# Fitting an antibody to an acidic site on a PqqD family protein

A surface rich in carboxylates poses a chemical problem: a binder must strip water from those groups and offer something in return, while also fitting the nonpolar patches between them. The target here was a PqqD family protein of the HPr-rel-A system from Bowdeniella, possibly a single domain of it, and the binder was an antibody Fv. A prediction model supplied every structure and reported effect, and nothing was measured.

Target: MDRKYSALPWASEFDGSTLWVAPLPQGPVLQLDGVAPSILQVLSESPEPLNVNELIDSLEGAGLPVPEEAHDQVRAFLESAVTYEIVAVTAAG

Starting design: VH: EVQLQQSGPELVKPGASVKMSCKASGYIFTIYNMHWVKQKPGQGLEWIGYISPYSGKTKYNEKFKGKATLTSDKSSSTAYMELSSLASEDSAVYYCARRGAALGFGYWGQGTLVTVSA VL: NIMMTQSPSSLAVSAGEKVTMSCKSSQSLLRSKSQKNLLAWYQQKPGQSPKLLIYWASNRDSGVPDRFTGSGSGTDFTLTISSVQAEDLAVYYCHQDYSPSTFGGGTKLEIK

The two are predicted to dock like this:
């Protein structure tokens, strides 16, 4: 998996269970729950773009196990996040 | 900005217990485990364990089972460590630490000094 | 648990000199999924909390000067400071997180 992901600028608000984000300078407000807030937090703190395997390892190291059956959900979230311009992608090579 | 603010120094008698705190800010408290690390004066770093603020689940270094108890309070974004049956070898600085995005402890509290006086 | 052995325990050098220190683990730290070594390096200056320098064995954390270089893989790792500065006076620790976390014993760097 050679696609690498990084956080784009976004505004957020956390209400205790749900993270609300909007891309900067403009875009729709998105409601994030489950593992999605953790993905964004990891990407926003990372000094460099991460591929999916690196991201999953970082999530597990943070204490959020990502079982095999959830890997496709992580990939789907990342592509959705790219579409909403809260994550950027760099093609491999 | 991620910050970990620890409670102040403690002077305690042998056999007593002490409970210290680590208040987190600048991130979603429940996402990351909170780790605790011991450092005796002039010595190296020793991992104690972690707590998940999300689930309350803990993992301990075997050396510290029965000595350290880790808890957290989601509503105040605060992790706690209690040390029991204190002895002179428990005199140390105790750090809370959080993992960075990729690997390693990217964020550290300022440390809580515990002094066990004979 | 994975044992971490650092060497030397201490060294003293003049400013501008190159410093190399070693960290060895009792088991491979290479994680097959990501192909990353789960090893970090920390700097602890006198009276301060540890500061993360290197993650994944060779990646500098944000704001770390490029004179700090991590290298190695598997069980053998090296931290190199290409031209030591006075402010590099510290103890340097390696740290593995492949299994329950463990730290090396540290290498104390003094400036003559």
């Amino acid at each position: 998996m050679d696609r690498k992901y990084s956080a784009l600028p976004w505004a957020s608000e956390f209400d205790g269970s749900t993270l609300w984000v909007a891309p900067l300078p403009q875009g729709p407000v998105l409601q994030l729950d489950g593992v999605a807030p953790s993905i964004l937090q990891v990407l926003s703190e990372s000094p460099e773009p991460l591929n999916v395997n690196e991201l999953i390892d970082s999530l597990e190291g943070a204490g959020l196990p990502v079982p095999e059956e959830a890997h496709d959900q992580v990939r789907a979230f990342l592509e959705s996040a790219v579409t909403y311009e809260i994550v950027a992608v760099t093609a491999a090579g | 900005e991620v910050q970990l603010q620890q409670s102040g120094p403690e002077l305690v008698k042998p056999g007593a217990s002490v409970k210290m705190s680590c208040k987190a800010s600048g991130y979603i408290f429940t996402i990351y485990n909170m780790h605790w690390v011991k450092q005796k004066p002039g010595q190296g770093l020793e991992w104690i364990g972690y707590i998940s603020p999300y689930s309350g689940k803990t993992k301990y270094n075997e050396k510290f089972k029965g000595k350290a108890t880790l808890t957290s309070d989601k509503s105040s974004s605060t992790a706690y460590m209690e040390l029991s049956s204190l002895a002179s070898e428990d005199s140390a600085v105790y750090y809370c630490a959080r993992r960075g995005a990729a690997l390693g402890f990217g964020y550290w509290g300022q440390g809580t000094l515990v002094t066990v006086s004979a | 648990n994975i044992m971490m052995t650092q060497s030397p325990s201490s060294l003293a050098v003049s400013a501008g000199e190159k410093v190399t220190m070693s960290c060895k683990s009792s088991q491979s730290l290479l994680r097959s999924k990501s192909q990353k070594n789960l090893l970090a390096w920390y700097q602890q200056k006198p009276g301060q909390s540890p500061k993360l320098l290197i993650y994944w064995a060779s990646n500098r954390d944000s704001g770390v000067p490029d004179r700090f270089t991590g290298s190695g893989s598997g069980t053998d790792f090296t931290l190199t400071i290409s031209s030591v500065q006075a402010e590099d006076l510290a103890v340097y620790y390696c740290h593995q997180d492949y299994s329950p976390s463990t730290f090396g014993g540290g290498t104390k760097l003094e400036i003559k």

HC and LC mark the antibody's heavy and light chains, each numbered sequentially rather than by an antibody scheme. Residues without a prefix belong to the target. The site centred on two helical stretches, one carrying Gln41 and Glu45, the other Glu54, Asp57 and Glu60. Each variant was built on and compared with the reference, the best design up to that point.

## 1. HC Tyr27→Thr and HC Ile28→Leu

In CDR-H1, HC Tyr27 grazed Gln41, and HC Ile28 lay against Phe14 and Leu19. The paired change was predicted to be harmless but was not kept. Threonine brushed Gln41 and Glu45, leucine shifted to Gln41, and HC Ile31 left Pro37. The original nonpolar contacts were apparently not essential.

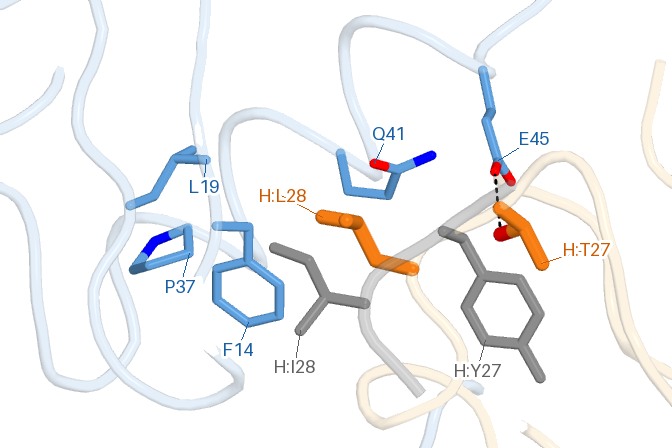
HC Tyr27→Thr and HC Ile28→Leu near Phe14, Leu19 and Gln41, with old side chains gray, new ones orange and target residues blue. Each close-up shows one of several predicted models, with close polar atoms joined by dashes; some don't hold up in repeat predictions, and the text doesn't count them.

## 2. HC Ile28→Leu

This variant changed only the isoleucine resting on Phe14 and Leu19. It ranked about level with the reference, which stayed. Leucine kept both partners and added Gln41, while HC Thr30 hydrogen-bonded to the Gly16 backbone. Either isomer seemed to suit this hydrophobic patch.

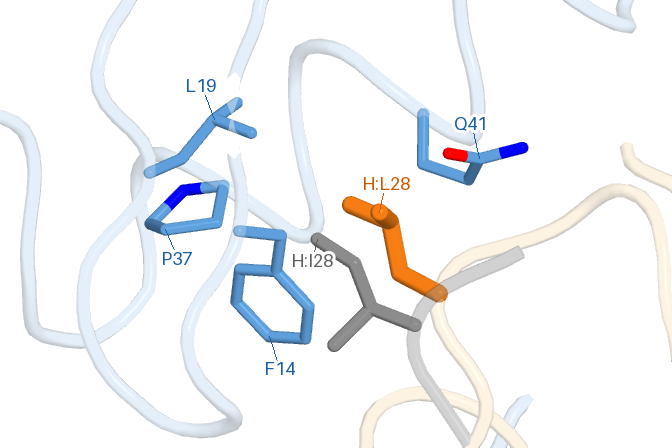
HC Ile28→Leu beside Phe14, Leu19, Pro37 and Gln41.

## 3. HC Gly100→Ser and HC Ala102→His

These CDR-H3 residues made only glancing contact, HC Gly100 with Glu45 and HC Ala102 with Ser58. The calculation had no real preference, so the reference stood. Serine found no steady partner, and histidine settled against Pro47, suggesting room for a ring there.

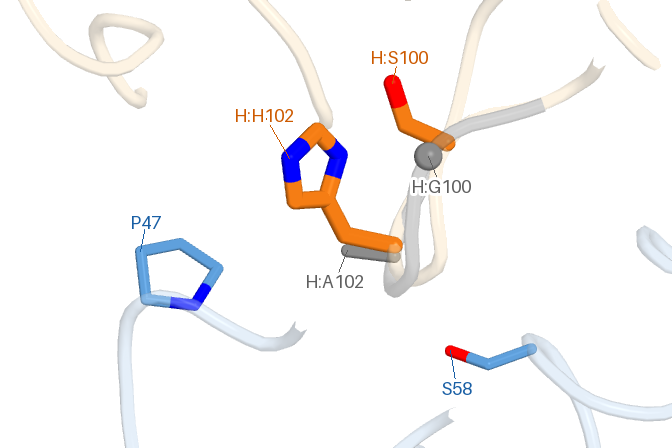
HC Gly100→Ser and HC Ala102→His with Pro47 and Ser58.

## 4. HC Ala102→His and LC Tyr55→Val

HC Ala102 skimmed Ser58, while the framework residue LC Tyr55 lay on Pro47 and hydrogen-bonded to Glu48. The variant was far less likely to bind, by the model, which could not place it confidently. Since the histidine had been tolerated in variant 3, suspicion fell on valine, which lacks tyrosine's reach and hydroxyl. Neither change was tested alone, however.

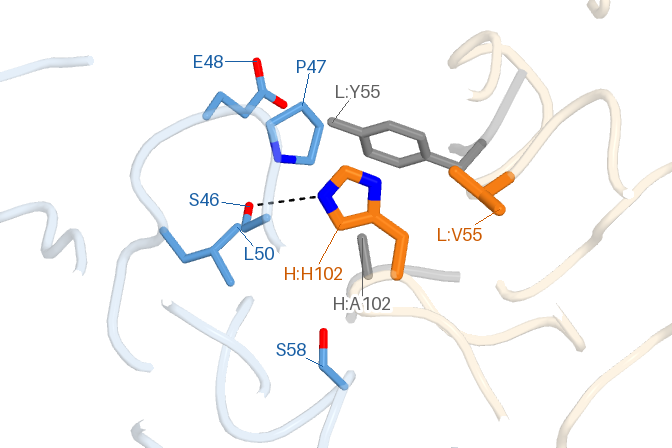
HC Ala102→His and LC Tyr55→Val around Pro47, Glu48 and Ser58.

## 5. HC Asn33→Tyr

HC Asn33, in CDR-H1, formed a backbone-to-backbone hydrogen bond with Ala62. The tyrosine variant ranked worse and yielded no reliable arrangement of the complex. Tyrosine offers the same backbone groups, so its bulk may have kept the two main chains from approaching closely.

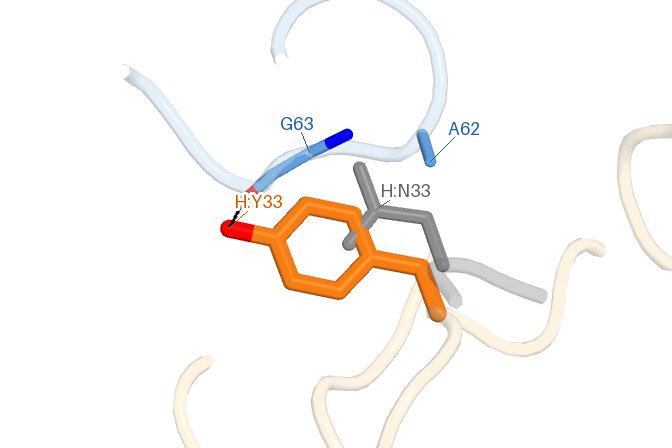
HC Asn33→Tyr next to Ala62 and Gly63.

## 6. LC Arg31→Lys and LC Lys33→Gly

In CDR-L1, LC Arg31 packed against Asp57 and formed a salt bridge with it, and the LC Lys33 backbone hydrogen-bonded to Asn53. The variant was expected to be a stronger binder and became the reference.

The new lysine stayed against Asp57 but paired its charge with Glu60, while glycine only brushed Asn53 and Asp57. The LC Ser34 backbone gained a hydrogen bond to Asp57, and LC Asn59 lost one to Glu48. The loop may have settled better along the acidic helix, though neither change could be credited separately.

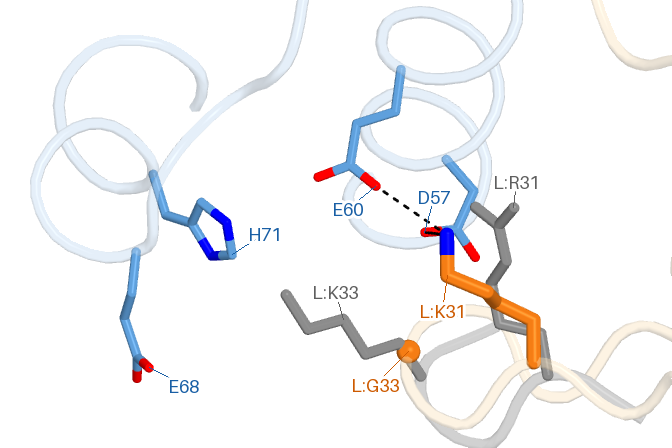
LC Arg31→Lys and LC Lys33→Gly with Asp57, Glu60, Glu68 and His71.

## 7. HC Leu103→Arg

HC Leu103, in CDR-H3, had no steady partner on the target. Arginine was favored by the calculation and was carried forward.

It formed a salt bridge with Asp57, hydrogen-bonded to that residue's backbone and lay against Gly61. LC Trp56 also gained packing and a hydrogen bond with Asp57. In exchange, HC Ala101 lost its Val42 and Ser58 contacts, and LC Lys31 its packing on Asp57. Replacing a nonpolar side chain beside a carboxylate plausibly helped, whether through the new bonds or simply through leucine's removal.

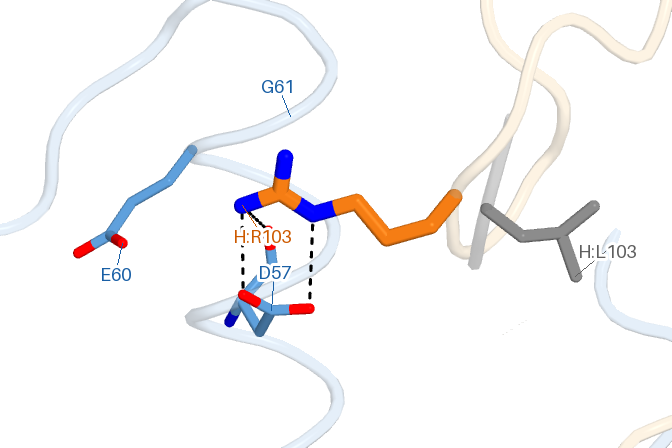
HC Leu103→Arg facing Asp57, Glu60 and Gly61.

## 8. LC Ser34→Asp

LC Ser34, in CDR-L1, sat against Asp57. With aspartate in its place, the design was expected to be a weaker binder. The change brought two negative charges close together, making repulsion the likely cause.

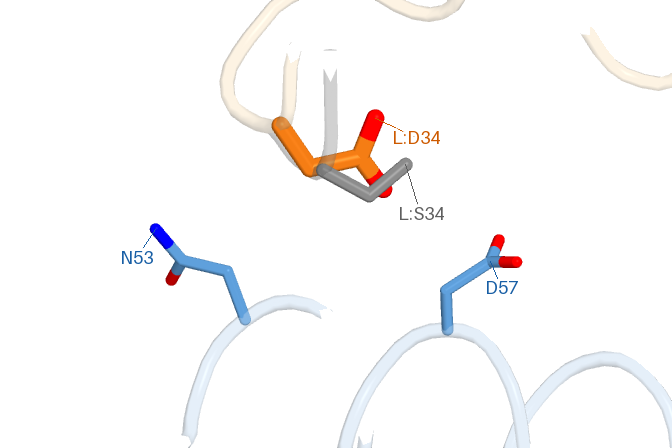
LC Ser34→Asp near Asn53 and Asp57.

## 9. HC Arg103→His and LC Ser34→Asn

Both old residues touched Asp57, HC Arg103 through a salt bridge and a hydrogen bond, and LC Ser34 through packing. This variant ranked far worse.

Histidine made no steady contact, whereas asparagine packed against Asn53 and Asp57 and hydrogen-bonded to the latter. LC Trp56 lost Asp57 and HC Ile31 lost Pro37, although HC Ala101 and LC Lys31 recovered earlier contacts. The network around Asp57 may have rearranged unfavorably, but the cost could not be assigned to either change.

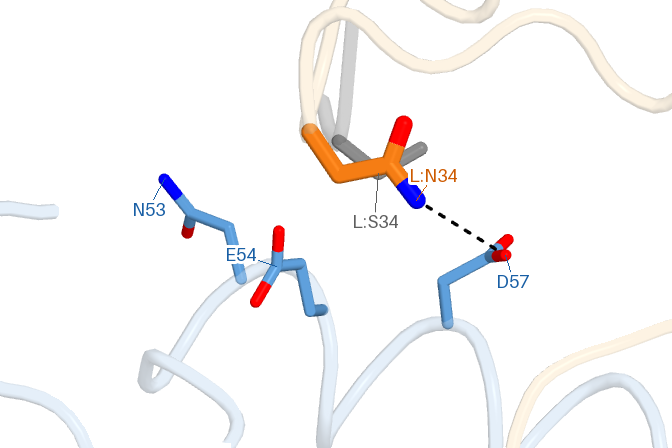
LC Ser34→Asn with Asn53, Glu54 and Asp57.

## 10. HC Ala102→Asp

HC Ala102 made just a slight contact with Ser58. Aspartate was predicted to be very harmful, and no dependable docking emerged. The larger histidine had been accommodated in variant 3, so the trouble was probably negative charge facing an acidic surface, rather than size.

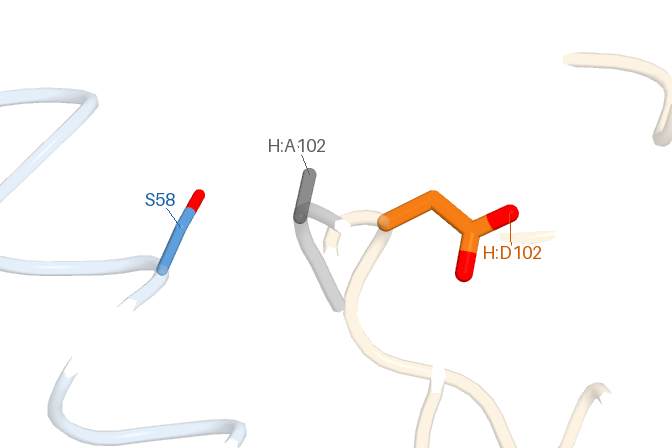
HC Ala102→Asp beside Ser58.

## 11. HC Arg99→Tyr

HC Arg99, in CDR-H3, rested on Gly61. Tyrosine left the ranking essentially unchanged and was not adopted. It covered the same glycine, while HC Ala101 regained Val42 and Ser58 and LC Trp56 lost its packing on Asp57. Glycine leaves the helix backbone exposed, and covering it may have mattered more than charge.

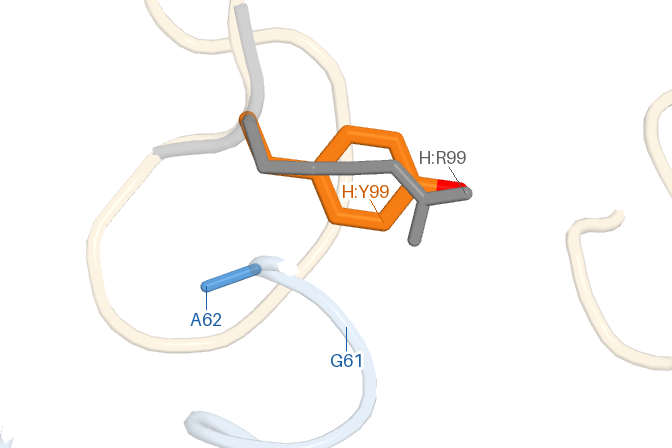
HC Arg99→Tyr over Gly61 and Ala62.

## 12. LC Trp56→Asn and LC Asn59→Arg

In CDR-L2, LC Trp56 spanned Leu50, Glu54 and Asp57 and hydrogen-bonded to Asp57, while LC Asn59 lightly touched Glu48. The calculation disfavored the pair.

Arginine formed a salt bridge with Glu48, and several hydrogen bonds appeared elsewhere. However, the new asparagine held nothing steadily, and LC Lys31 lost a salt bridge to Asp57. Losing the broad indole surface probably outweighed the gains, though the changes were not separated.

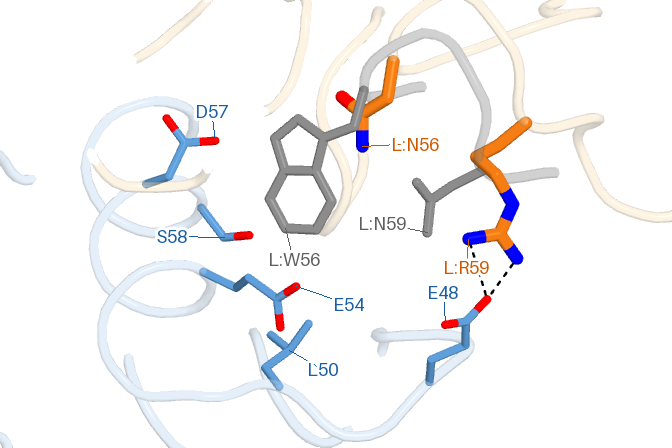
LC Trp56→Asn and LC Asn59→Arg among Glu48, Leu50, Glu54 and Asp57.

## 13. HC Tyr54→Arg

HC Tyr54, in CDR-H2, made no lasting target contact. Arginine was predicted to be helpful and joined the reference. It only grazed Ser38 and Leu64, so direct contacts did not explain the gain. Longer-range attraction to the negatively charged target was one possibility.

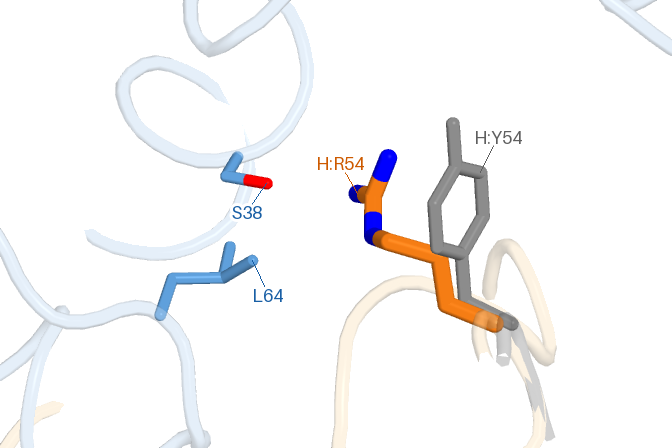
HC Tyr54→Arg near Ser38 and Leu64.

## 14. HC Ile31→Phe

HC Ile31, in CDR-H1, nestled against Pro37, Ser38 and Gln41. By the model, the phenylalanine variant was about as likely to bind, and isoleucine was retained. The ring kept these partners and reached Phe14, but HC Ile28 lost Leu19, perhaps an even trade of nonpolar contact.

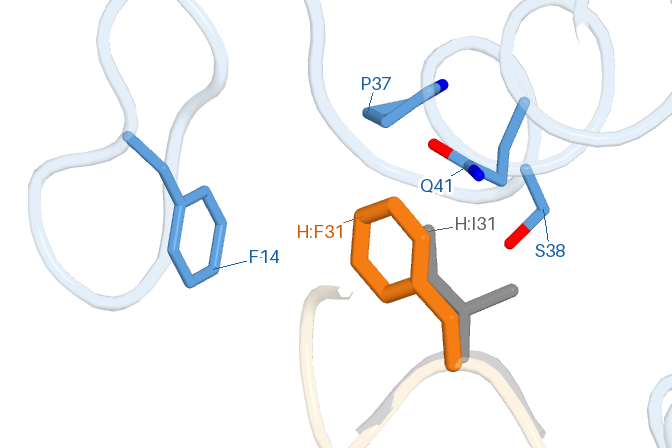
HC Ile31→Phe against Phe14, Pro37, Ser38 and Gln41.

## 15. HC Arg103→Gly

HC Arg103 was salt-bridged to Asp57 and lay on Gly61. Removing its side chain was predicted to be harmless, although the reference kept arginine.

Glycine had no steady contact. LC Trp56 let go of Asp57, and HC Arg99 lost a hydrogen bond to the Gly61 backbone. Meanwhile, LC Ser34 packed on Glu54 and hydrogen-bonded to Asp57 through both backbone and side chain, possibly compensating. The salt bridge thus appeared dispensable here, and its loss alone was an unconvincing explanation for variant 9.

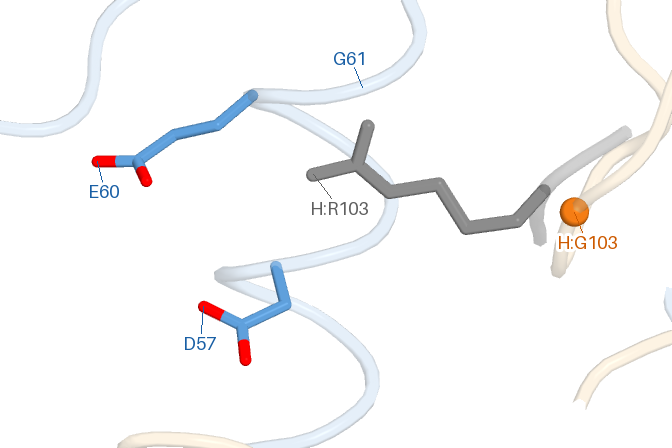
HC Arg103→Gly with Asp57, Glu60 and Gly61.

## 16. HC Ala101→Leu

HC Ala101, in CDR-H3, was tucked against Glu45 and Ser46. The leucine variant was expected to be a much weaker binder. It kept both contacts and added Pro47, while HC Tyr32 gained a hydrogen bond to Glu45 and LC Trp56 lost packing on Asp57. The contacts did not account for so large a drop, but leucine may have crowded a space sized for a methyl group.

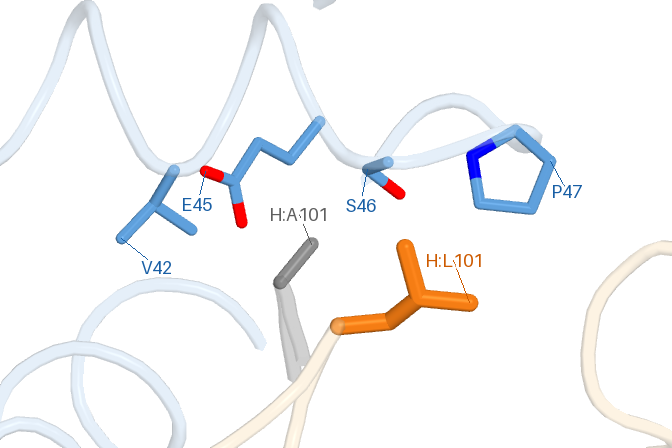
HC Ala101→Leu amid Val42, Glu45, Ser46 and Pro47.

## 17. HC Gly106→Gln and LC Gln35→Gly

Neither HC Gly106, in CDR-H3, nor LC Gln35, in CDR-L1, engaged the target steadily. The variant ranked much like the reference and was set aside. The replacements also stayed clear of the target, which probably explained the tolerance, although LC Trp56 lost its packing on Asp57.

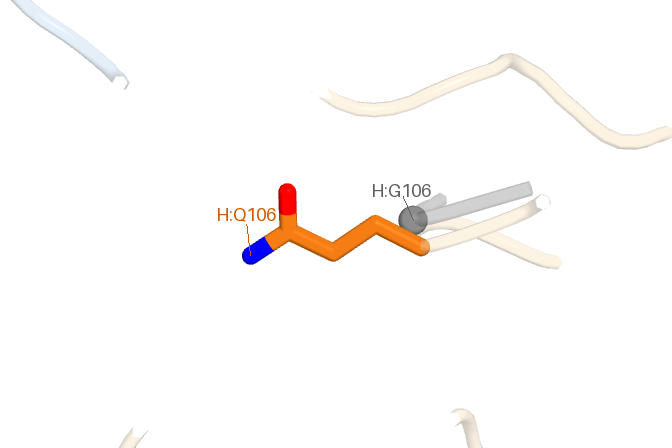
HC Gly106→Gln, with no target residue near enough to be drawn.

## 18. HC Tyr32→Leu

HC Tyr32, in CDR-H1, touched Gln41 on one helix and Ala62 on the other. The calculation strongly disfavored leucine, which only skimmed those residues and Leu64.

HC Ile31 traded packing on Ser38 for a backbone hydrogen bond, and HC Arg99 gained Ala62. Farther away, LC Lys31 lost its Asp57 salt bridge and LC Asn59 its Glu48 hydrogen bond. The long, flat ring may have steadied the whole interface by spanning both helices.

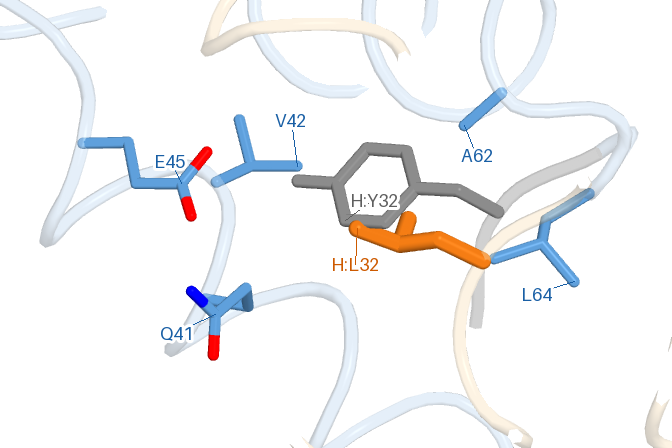
HC Tyr32→Leu among Gln41, Val42, Glu45, Ala62 and Leu64.

## The final design

Variant 13 was the best overall, carrying LC Arg31→Lys, LC Lys33→Gly, HC Leu103→Arg and HC Tyr54→Arg. It ranked far better than the starting design, and its predicted interface was moderately confident.

Final design: VH: EVQLQQSGPELVKPGASVKMSCKASGYIFTIYNMHWVKQKPGQGLEWIGYISPRSGKTKYNEKFKGKATLTSDKSSSTAYMELSSLASEDSAVYYCARRGAARGFGYWGQGTLVTVSA VL: NIMMTQSPSSLAVSAGEKVTMSCKSSQSLLKSGSQKNLLAWYQQKPGQSPKLLIYWASNRDSGVPDRFTGSGSGTDFTLTISSVQAEDLAVYYCHQDYSPSTFGGGTKLEIK

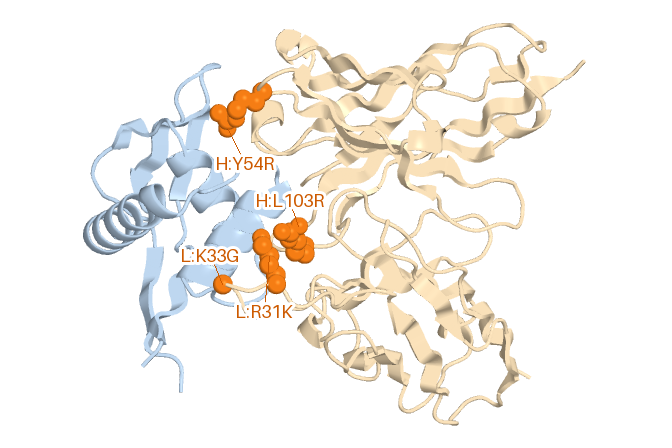
The whole final complex, with the target pale blue, the binder pale orange and side chains that differ from the start as orange spheres.

## What this target wants from a binder

The predictions favored positive or neutral groups facing the acidic helices. In the final model, HC Arg98 paired with Glu45, LC Lys36 with Glu54, LC Lys31 with Asp57 and Glu60, and HC Arg103 with Asp57. Individual charges were sometimes replaceable, since HC 103 accepted glycine and HC 99 tyrosine. Arginine was also preferred at the peripheral HC 54.

Shape appeared to matter as well. The calculations favored tyrosine at HC 32 across Gln41 and Ala62, a small alanine at HC 101 against Glu45 and Ser46, and asparagine at HC 33, whose backbone met Ala62. Paired changes suggested, less firmly, keeping LC Tyr55 on Pro47 and LC Trp56 over Leu50, Glu54 and Asp57. HC 28 and HC 31 accepted alternative hydrophobic side chains.

The changes to avoid, by these predictions, were negative charge at LC 34 or HC 102, added bulk at HC 33 or HC 101, and loss of the aromatic ring at HC 32.